# Nanobody interface review: thioredoxin domain-containing protein 17

The target was thioredoxin domain-containing protein 17 from Neoptera.

Target sequence: MQCMCCSAAAKDENGESWCPYCVKAEPVIHDALKKAPDNSHFVHVDVGERAYWKDLNCPFRKDPNTHLIFLPTLLRWKQPQRLDGERCSNKDLVEMMFEDED

Starting nanobody, numbered sequentially rather than by an antibody scheme: EVQLVESGGGVVQPGGSLRLSCAASGFTFSTYFMHWVRQAPGKGPEWVSSIRSKDGRQLYADSVKGRFTISRDNSKNTLYLQMNSLRPEDTALYYCARTKKFLITTYEEDFRKYYSSQGTLVTVSS

Here is the predicted structure of the unmutated complex.
Amino acid sequence: MQCMCCSAAAKDENGESWCPYCVKAEPVIHDALKKAPDNSHFVHVDVGERAYWKDLNCPFRKDPNTHLIFLPTLLRWKQPQRLDGERCSNKDLVEMMFEDED
Amino acid sequence: EVQLVESGGGVVQPGGSLRLSCAASGFTFSTYFMHWVRQAPGKGPEWVSSIRSKDGRQLYADSVKGRFTISRDNSKNTLYLQMNSLRPEDTALYYCARTKKFLITTYEEDFRKYYSSQGTLVTVSS
Repeated sequence: MQCMCCSAAAKDENGESWCPYCVKAEPVIHDALKKAPDNSHFVHVDVGERAYWKDLNCPFRKDPNTHLIFLPTLLRWKQPQRLDGERCSNKDLVEMMFEDED
Repeated sequence: EVQLVESGGGVVQPGGSLRLSCAASGFTFSTYFMHWVRQAPGKGPEWVSSIRSKDGRQLYADSVKGRFTISRDNSKNTLYLQMNSLRPEDTALYYCARTKKFLITTYEEDFRKYYSSQGTLVTVSS
């Protein structure tokens, strides 16, 4: 299982992230990863600065494998499963993203 | 043809209860994730609850945890939502939806792929 979390790490002038949902989701995702199957692969991708993300031509918005609309986005690579926005801070949903579905 | 038909909505006072039903036909109900989604006037769709196909695991939005209970009866092809301790902010049109895989997103068009029903209206007011 291959999962990717696309989020923002950059801080504004007050030392706060320009992506508050990304900050809230981070500990939830890291805790859930502890329960992921041993053969899981996880990649964290920083989408960069706010201006870069807000540009509608941003590569993360246009890339067919990511096609991002909201941050954060937790997705399964090349599969339809994803969570976005405040749902990435819901422990049960995030844990389910790392479970086998079969 | 796939059909999902919601019922059980109505007008209720704050603190009251309602039970919604979603009758499903035209597909193998037991193999799908089932979802409740709601849309308040002037707002985009909001995911409420889901129930997994294989083990019946229940998932809830933080705004409804402890008040709502999702369930399914595979022998009747019916999904349920028991809503207790209702609040005015629960006022919305409620839809059921199905997906083969676990998928929850805020993008409105993605939800439209998974439901084609009229919904059932819940109004919580004095």

All structures and outcomes here were predicted by computation, and none was checked by experiment.

## CDR2 and CDR3 around the target's M96

The first variant was R52K+R57H. Both binder arginines had rested against target M96 and formed salt bridges with target E99, and R57 also paired with target E95. There was reason to expect that these swaps made binding far weaker. The model found no reliable placement for the variant. Lysine is shorter than arginine and histidine is mostly uncharged, so poorer pairing with the glutamates was a plausible cause.

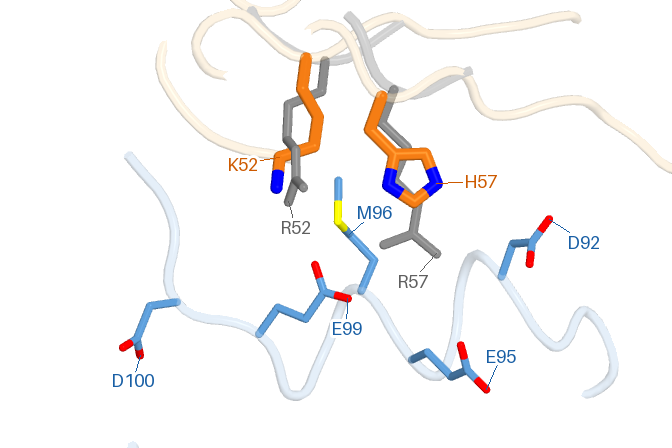
R52K+R57H near target E95, M96 and E99, with old side chains gray, new ones orange and target residues blue. Dashes in these pictures mark polar contacts in a single prediction; only those that persist from model to model count as bonds in the text.

R57F+F102R replaced one of those arginines and binder F102, which had lain against target L93, M96 and M97 and made a backbone hydrogen bond to target E101. This variant was one to drop, predicted to bind far worse. Its binding mode was uncertain. It removed a charge beside acidic residues and added one beside hydrophobic residues, and either could have been costly.

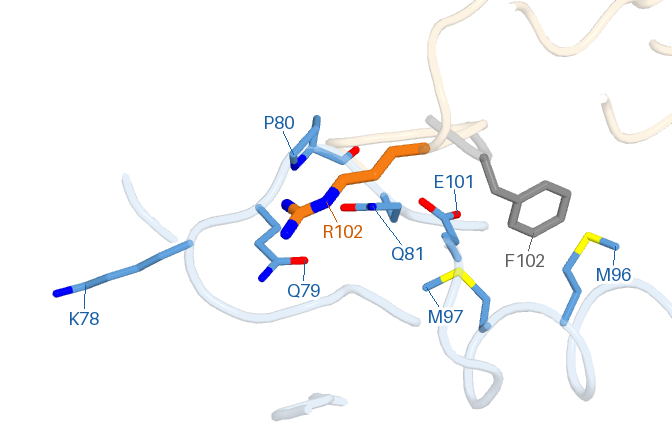
F102R laid onto the earlier design's pose, near target M96, M97 and E101.

F102T+L103Y changed the same phenylalanine along with binder L103, which had only grazed target P80. The variant probably bound far less strongly, according to the model. No dependable complex emerged. Threonine may have been too small and polar for the hydrophobic patch, although the bulky tyrosine could also have interfered.

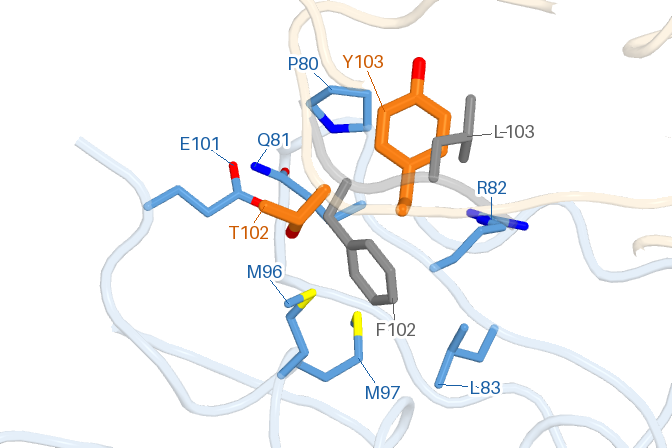
F102T+L103Y laid onto the earlier design's pose, near target P80, M96 and M97.

R52P+L103F replaced the arginine touching target M96 and E99 and the leucine beside target P80. For this variant, the interface was predicted to bind far worse. Its contacts could not be assigned. Proline cannot form a salt bridge and may have distorted CDR2, but its effect was not separated from the phenylalanine's.

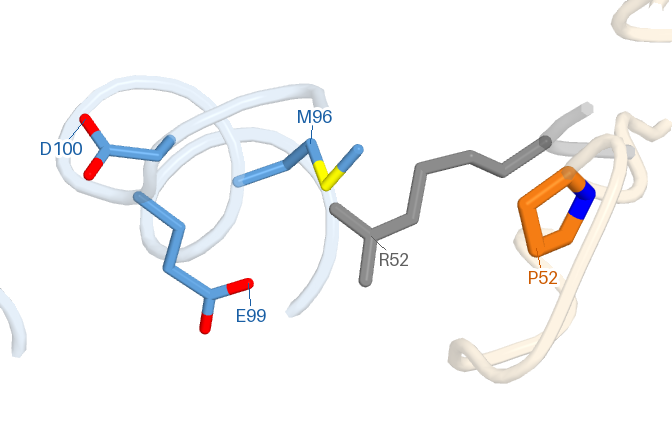
R52P with target M96, E99 and D100.

## The middle of CDR3

In T106S+Y107N, the old threonine had hydrogen-bonded to target D84 and leaned on target D84 and R87, while the tyrosine had touched target I69. The predicted effect on binding was about neutral, so the starting sequence remained the working design. Binder S106 only brushed target R87, and N107 had no lasting partner. The lost contacts seemed to have contributed little in this setting.

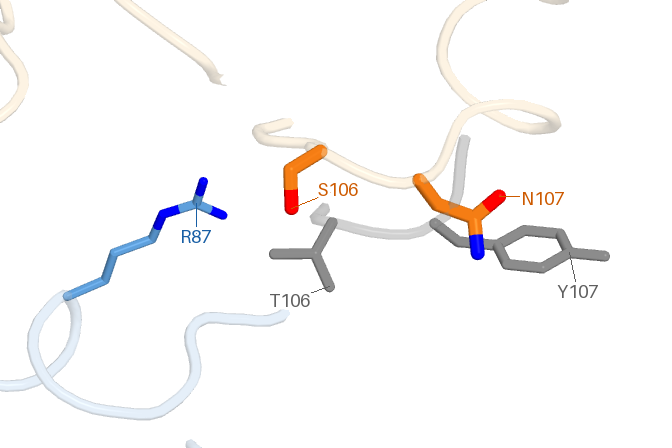
T106S+Y107N near target R87, with the old binder laid onto the new pose.

L103V+I104V shortened two binder side chains: L103, at the edge of target P80, and I104, which had rested on target R87. There was reason to expect that the pair made binding stronger, and it became the working design. Binder V104 formed a backbone-to-backbone hydrogen bond with target R82 and nestled against target L83, R87 and L93. Binder V103 skimmed target P80 to R82, and binder T105 gained contact with that arginine. Valine is compact and favors an extended backbone, so the pair may have let the loop lie closer along the target's strand.

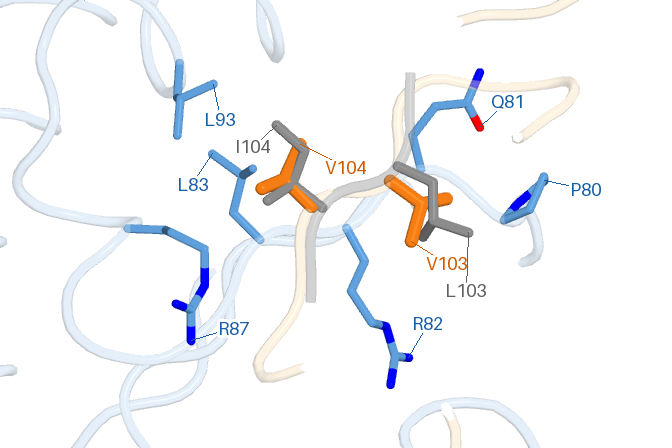
L103V+I104V with target P80, R82, L83, R87 and L93.

## Loop contacts near the target's acidic residues

R57N+T105K came next. In the working design, R57 had contacted target M96 and E99, and T105 had sat against target R82 and D84. The variant was dropped, being predicted to bind far worse. It had no trustworthy docked structure. Asparagine could not preserve the salt bridge, and lysine might have been repelled by target R82.

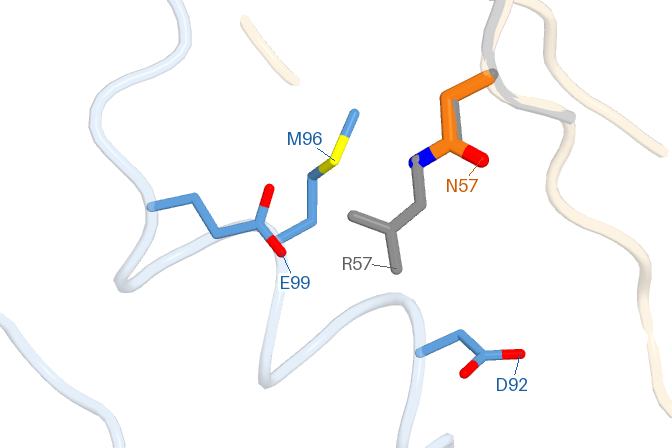
R57N laid onto the earlier design's pose, near target D92, M96 and E99.

F33N+K54N replaced a CDR1 ring that had touched target M96 and a CDR2 lysine that had touched target E101. The model suggested that this variant bound far less strongly. It could not be placed with confidence. Losing hydrophobic cover for the methionine, or positive charge near the target's acidic tail, could have been responsible.

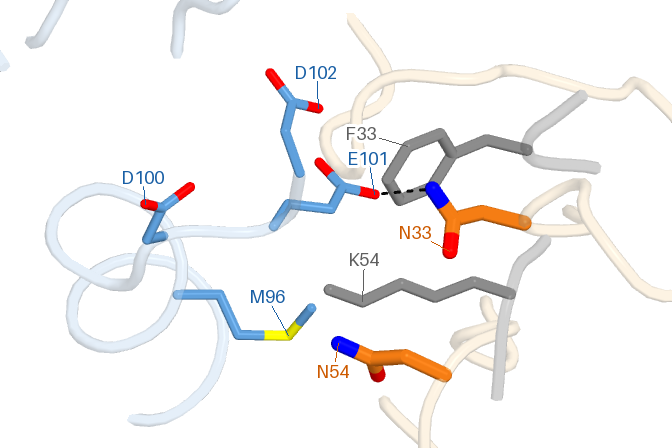
F33N+K54N with target M96, D100, E101 and D102.

## CDR3 along the target's R82 to R87

V104K+T106N altered the valine lying on target R82, L83, R87 and L93, and the threonine that by then touched target F70 and hydrogen-bonded to target D84 and R87. For this variant, the modelled interface bound far worse. No clear binding mode remained. A long, positive lysine seemed a poor match for a partly hydrophobic site flanked by two target arginines, though that swap was not tested alone.

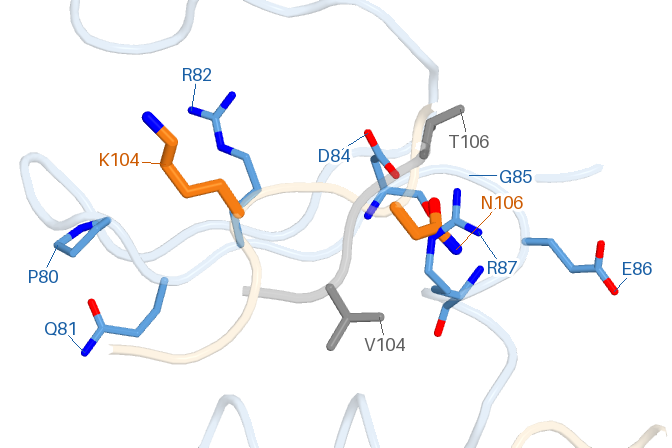
V104K+T106N laid onto the earlier design's pose, near target R82, D84 and R87.

T106N+Y107N paired the same swap of the hydrogen-bonding threonine with a change to Y107, which no longer had a steady target contact. The predicted effect on binding was positive, and both swaps joined the working design. Binder N106 kept a backbone hydrogen bond to target D84, and both bonded to and lay against target R87. Binder N107 reached target I69, and binder W47 met target R87. Binder T105 gave up its contact with target R82 and gained a hydrogen bond to target D84. This rearranged polar network may have explained the gain, which also pointed to lysine as the likelier problem in V104K+T106N.

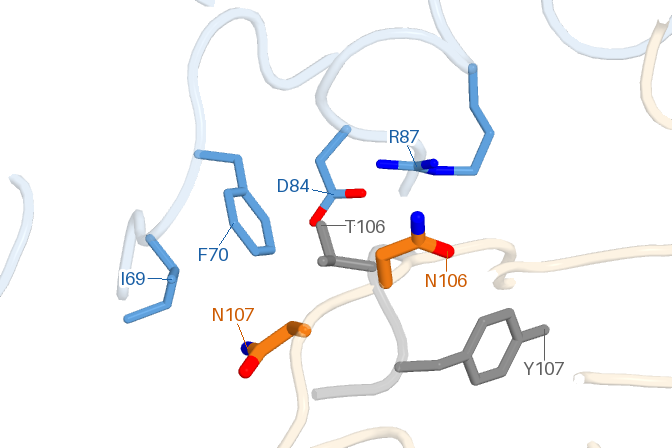
T106N+Y107N with target I69, F70, D84 and R87.

V104Q+T105E replaced the valine beside target L83 and L93 and the threonine now bonded to target D84. Binding could be expected to be far weaker. The model did not settle on a complex. Glutamine may have brought an unsatisfied polar group into the valine's site, while glutamate risked repulsion from the target's aspartate.

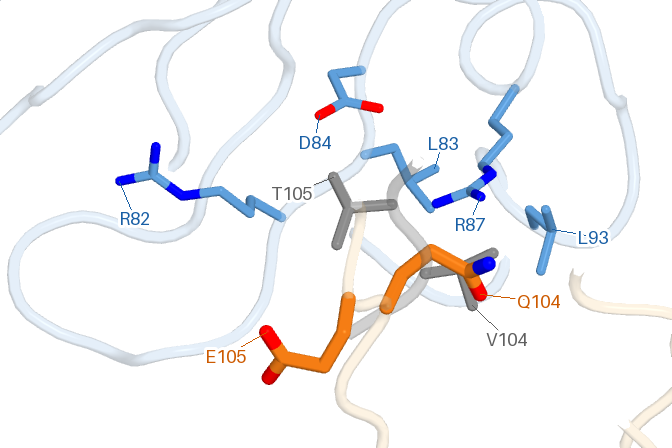
V104Q+T105E with target R82, L83, D84, R87 and L93.

F102H+T105D changed that threonine together with F102, which now shared a backbone hydrogen bond with target R82 and covered target L83, L93, M96 and M97. The variant was discarded, with far worse predicted binding. No contacts could be trusted. Histidine is more polar than phenylalanine, and aspartate would have faced a like charge on target D84, so both swaps were suspect.

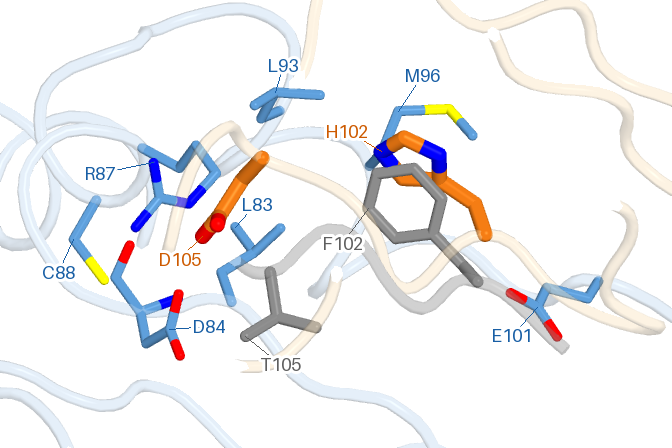
F102H+T105D laid onto the earlier design's pose, near target L83, D84, L93 and M96.

F33W+N106F enlarged the binder ring on target M96 and replaced the asparagine bonded to target D84 and R87. By the model's estimate, the variant probably bound less strongly. Binder W33 still touched target M96, but F106 found no steady partner. Elsewhere, binder W47, R52 and K101 lost packing contacts, while binder R57, D62 and V104 gained polar ones. The missing hydrogen bonds at position 106 were a likely cost, though tryptophan might also have crowded binder R52.

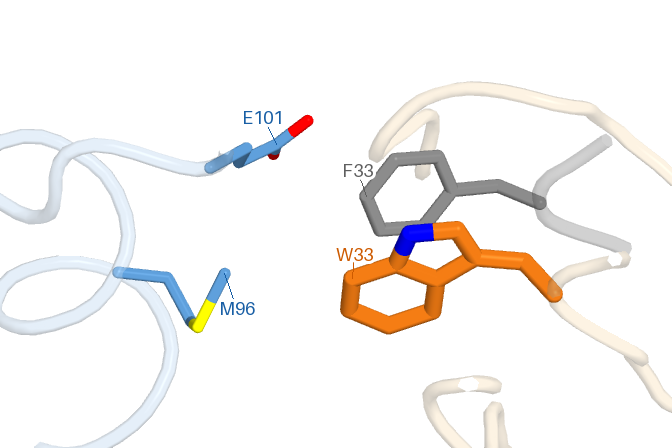
F33W with target M96 and E101.

V103L+N106T restored two starting residues, replacing the valine that skimmed target P80 to R82 and the asparagine bonded to target D84 and R87. For this variant, the interface was computed to bind worse. Binder L103 rested on target Q81, but T106 hardly reached target R87. Binder W47 lost target R87 and binder L59 lost target L93, despite some new contacts elsewhere. The loop may have seated less well, through either swap or both.

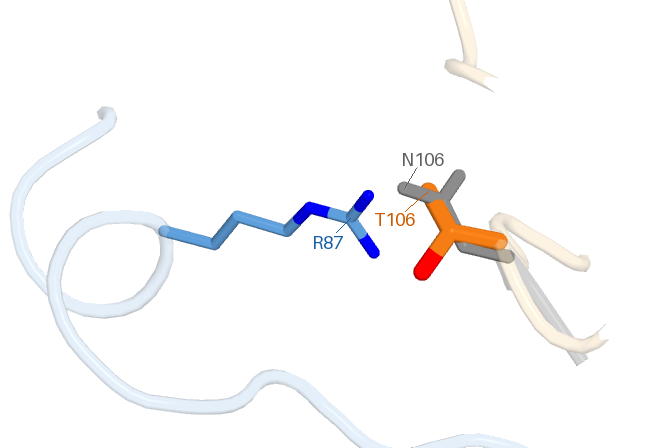
N106T near target R87, with the old binder laid onto the new pose.

## The target's hydrophobic face at L93, M96 and M97

R52Y+V104Y put tyrosines in place of the arginine on target M96 and E99 and the valine on target L83, R87 and L93. The predicted effect on binding was strongly negative. No convincing placement was found. Tyrosine could not supply the salt bridge at position 52 and may have been too large at position 104.

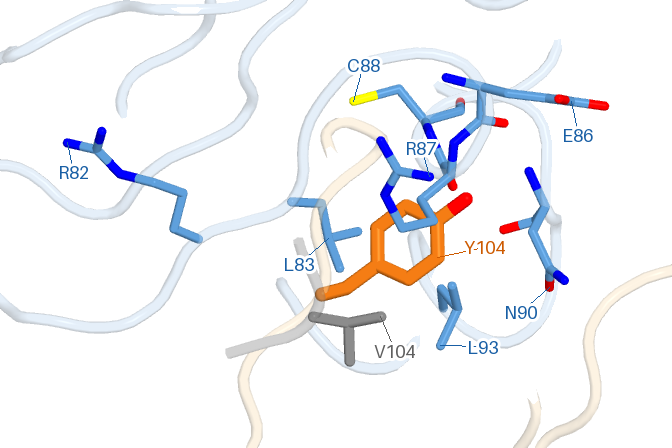
V104Y laid onto the earlier design's pose, near target R82, L83, R87 and L93.

F102S+N106E removed the ring covering target L83, L93, M96 and M97 and the asparagine beside target D84 and R87. There was reason to expect that this made binding far weaker. The bound arrangement was unresolved. Serine would likely have left the hydrophobic patch uncovered, and glutamate may have been repelled by target D84 despite the nearby arginine.

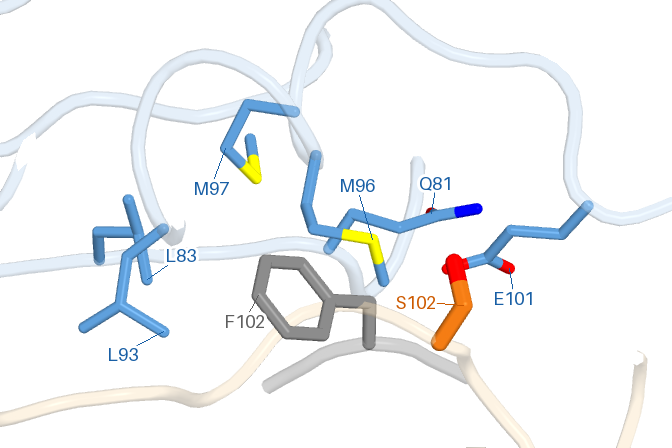
F102S laid onto the earlier design's pose, near target L83, L93, M96 and M97.

F102L+D110A changed the same ring and binder D110, which had made no consistent target contact. This variant was a keeper, predicted to bind better, and became the working design. Binder L102 retained the backbone bond with target R82 and the packing against target M96 and M97, but no longer reached target L83 or L93. Binder A110 had no steady contact either. The contacts did not explain the gain. Leucine may have fitted more easily, or removing a negative charge may have helped near an acidic surface.

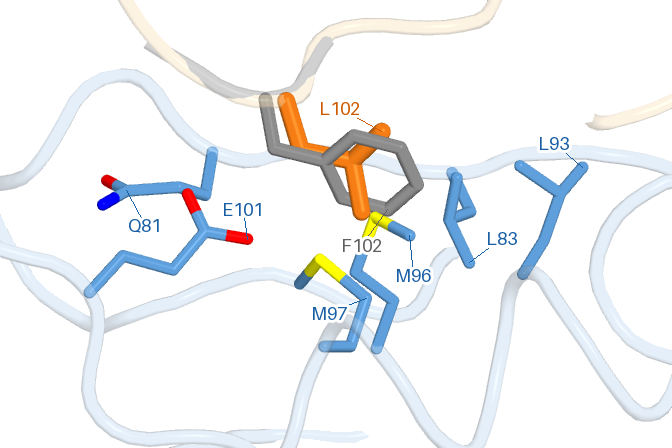
F102L with target L83, L93, M96 and M97.

## The whole interface

The best design was this last one, carrying F102L+L103V+I104V+T106N+Y107N+D110A. It was predicted to bind far better than the start, although confidence in its modelled interface was only moderate.

Final sequence: EVQLVESGGGVVQPGGSLRLSCAASGFTFSTYFMHWVRQAPGKGPEWVSSIRSKDGRQLYADSVKGRFTISRDNSKNTLYLQMNSLRPEDTALYYCARTKKLVVTNNEEAFRKYYSSQGTLVTVSS

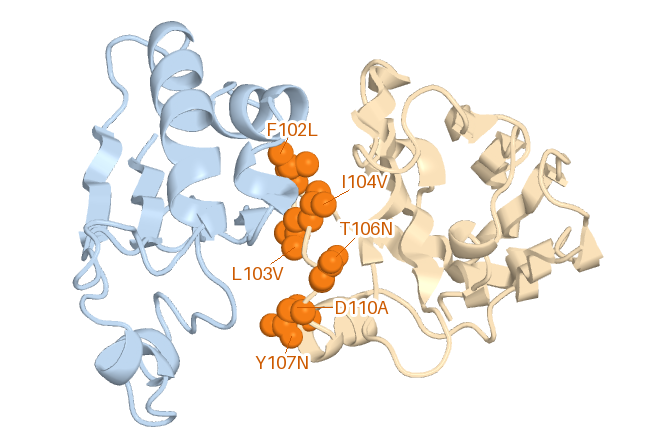
The final complex, with the target pale blue, the binder pale orange and side chains that differ from the start as orange spheres.

The predictions favored hydrophobic cover for the target's L93, M96 and M97, bordered by positive charge. Binder F33, W47, L59 and L102 supplied the cover. Binder R52 and R57 formed salt bridges with target E99, and R57 also reached target D92. Binder Y60 added a backbone hydrogen bond to target N90, and binder K101 lay against target P80 and Q81. Binder positions 47, 59, 60 and 101 were never varied.

Along the target's strand, the predictions favored leucine at binder position 102 and compact valines at 103 and 104, with the backbones of 102 and 104 bonded to target R82. Small, neutral polar residues suited the next stretch, where binder T105 bonded to target D84 and binder N106 rested on target R87.

The predictions argued against replacing the CDR2 arginines, and against polar residues at binder positions 33 or 102, large or polar ones at 104, charges at 105, and aromatic or acidic ones at 106. Every variant carried two swaps, so these preferences for single positions remained inferences.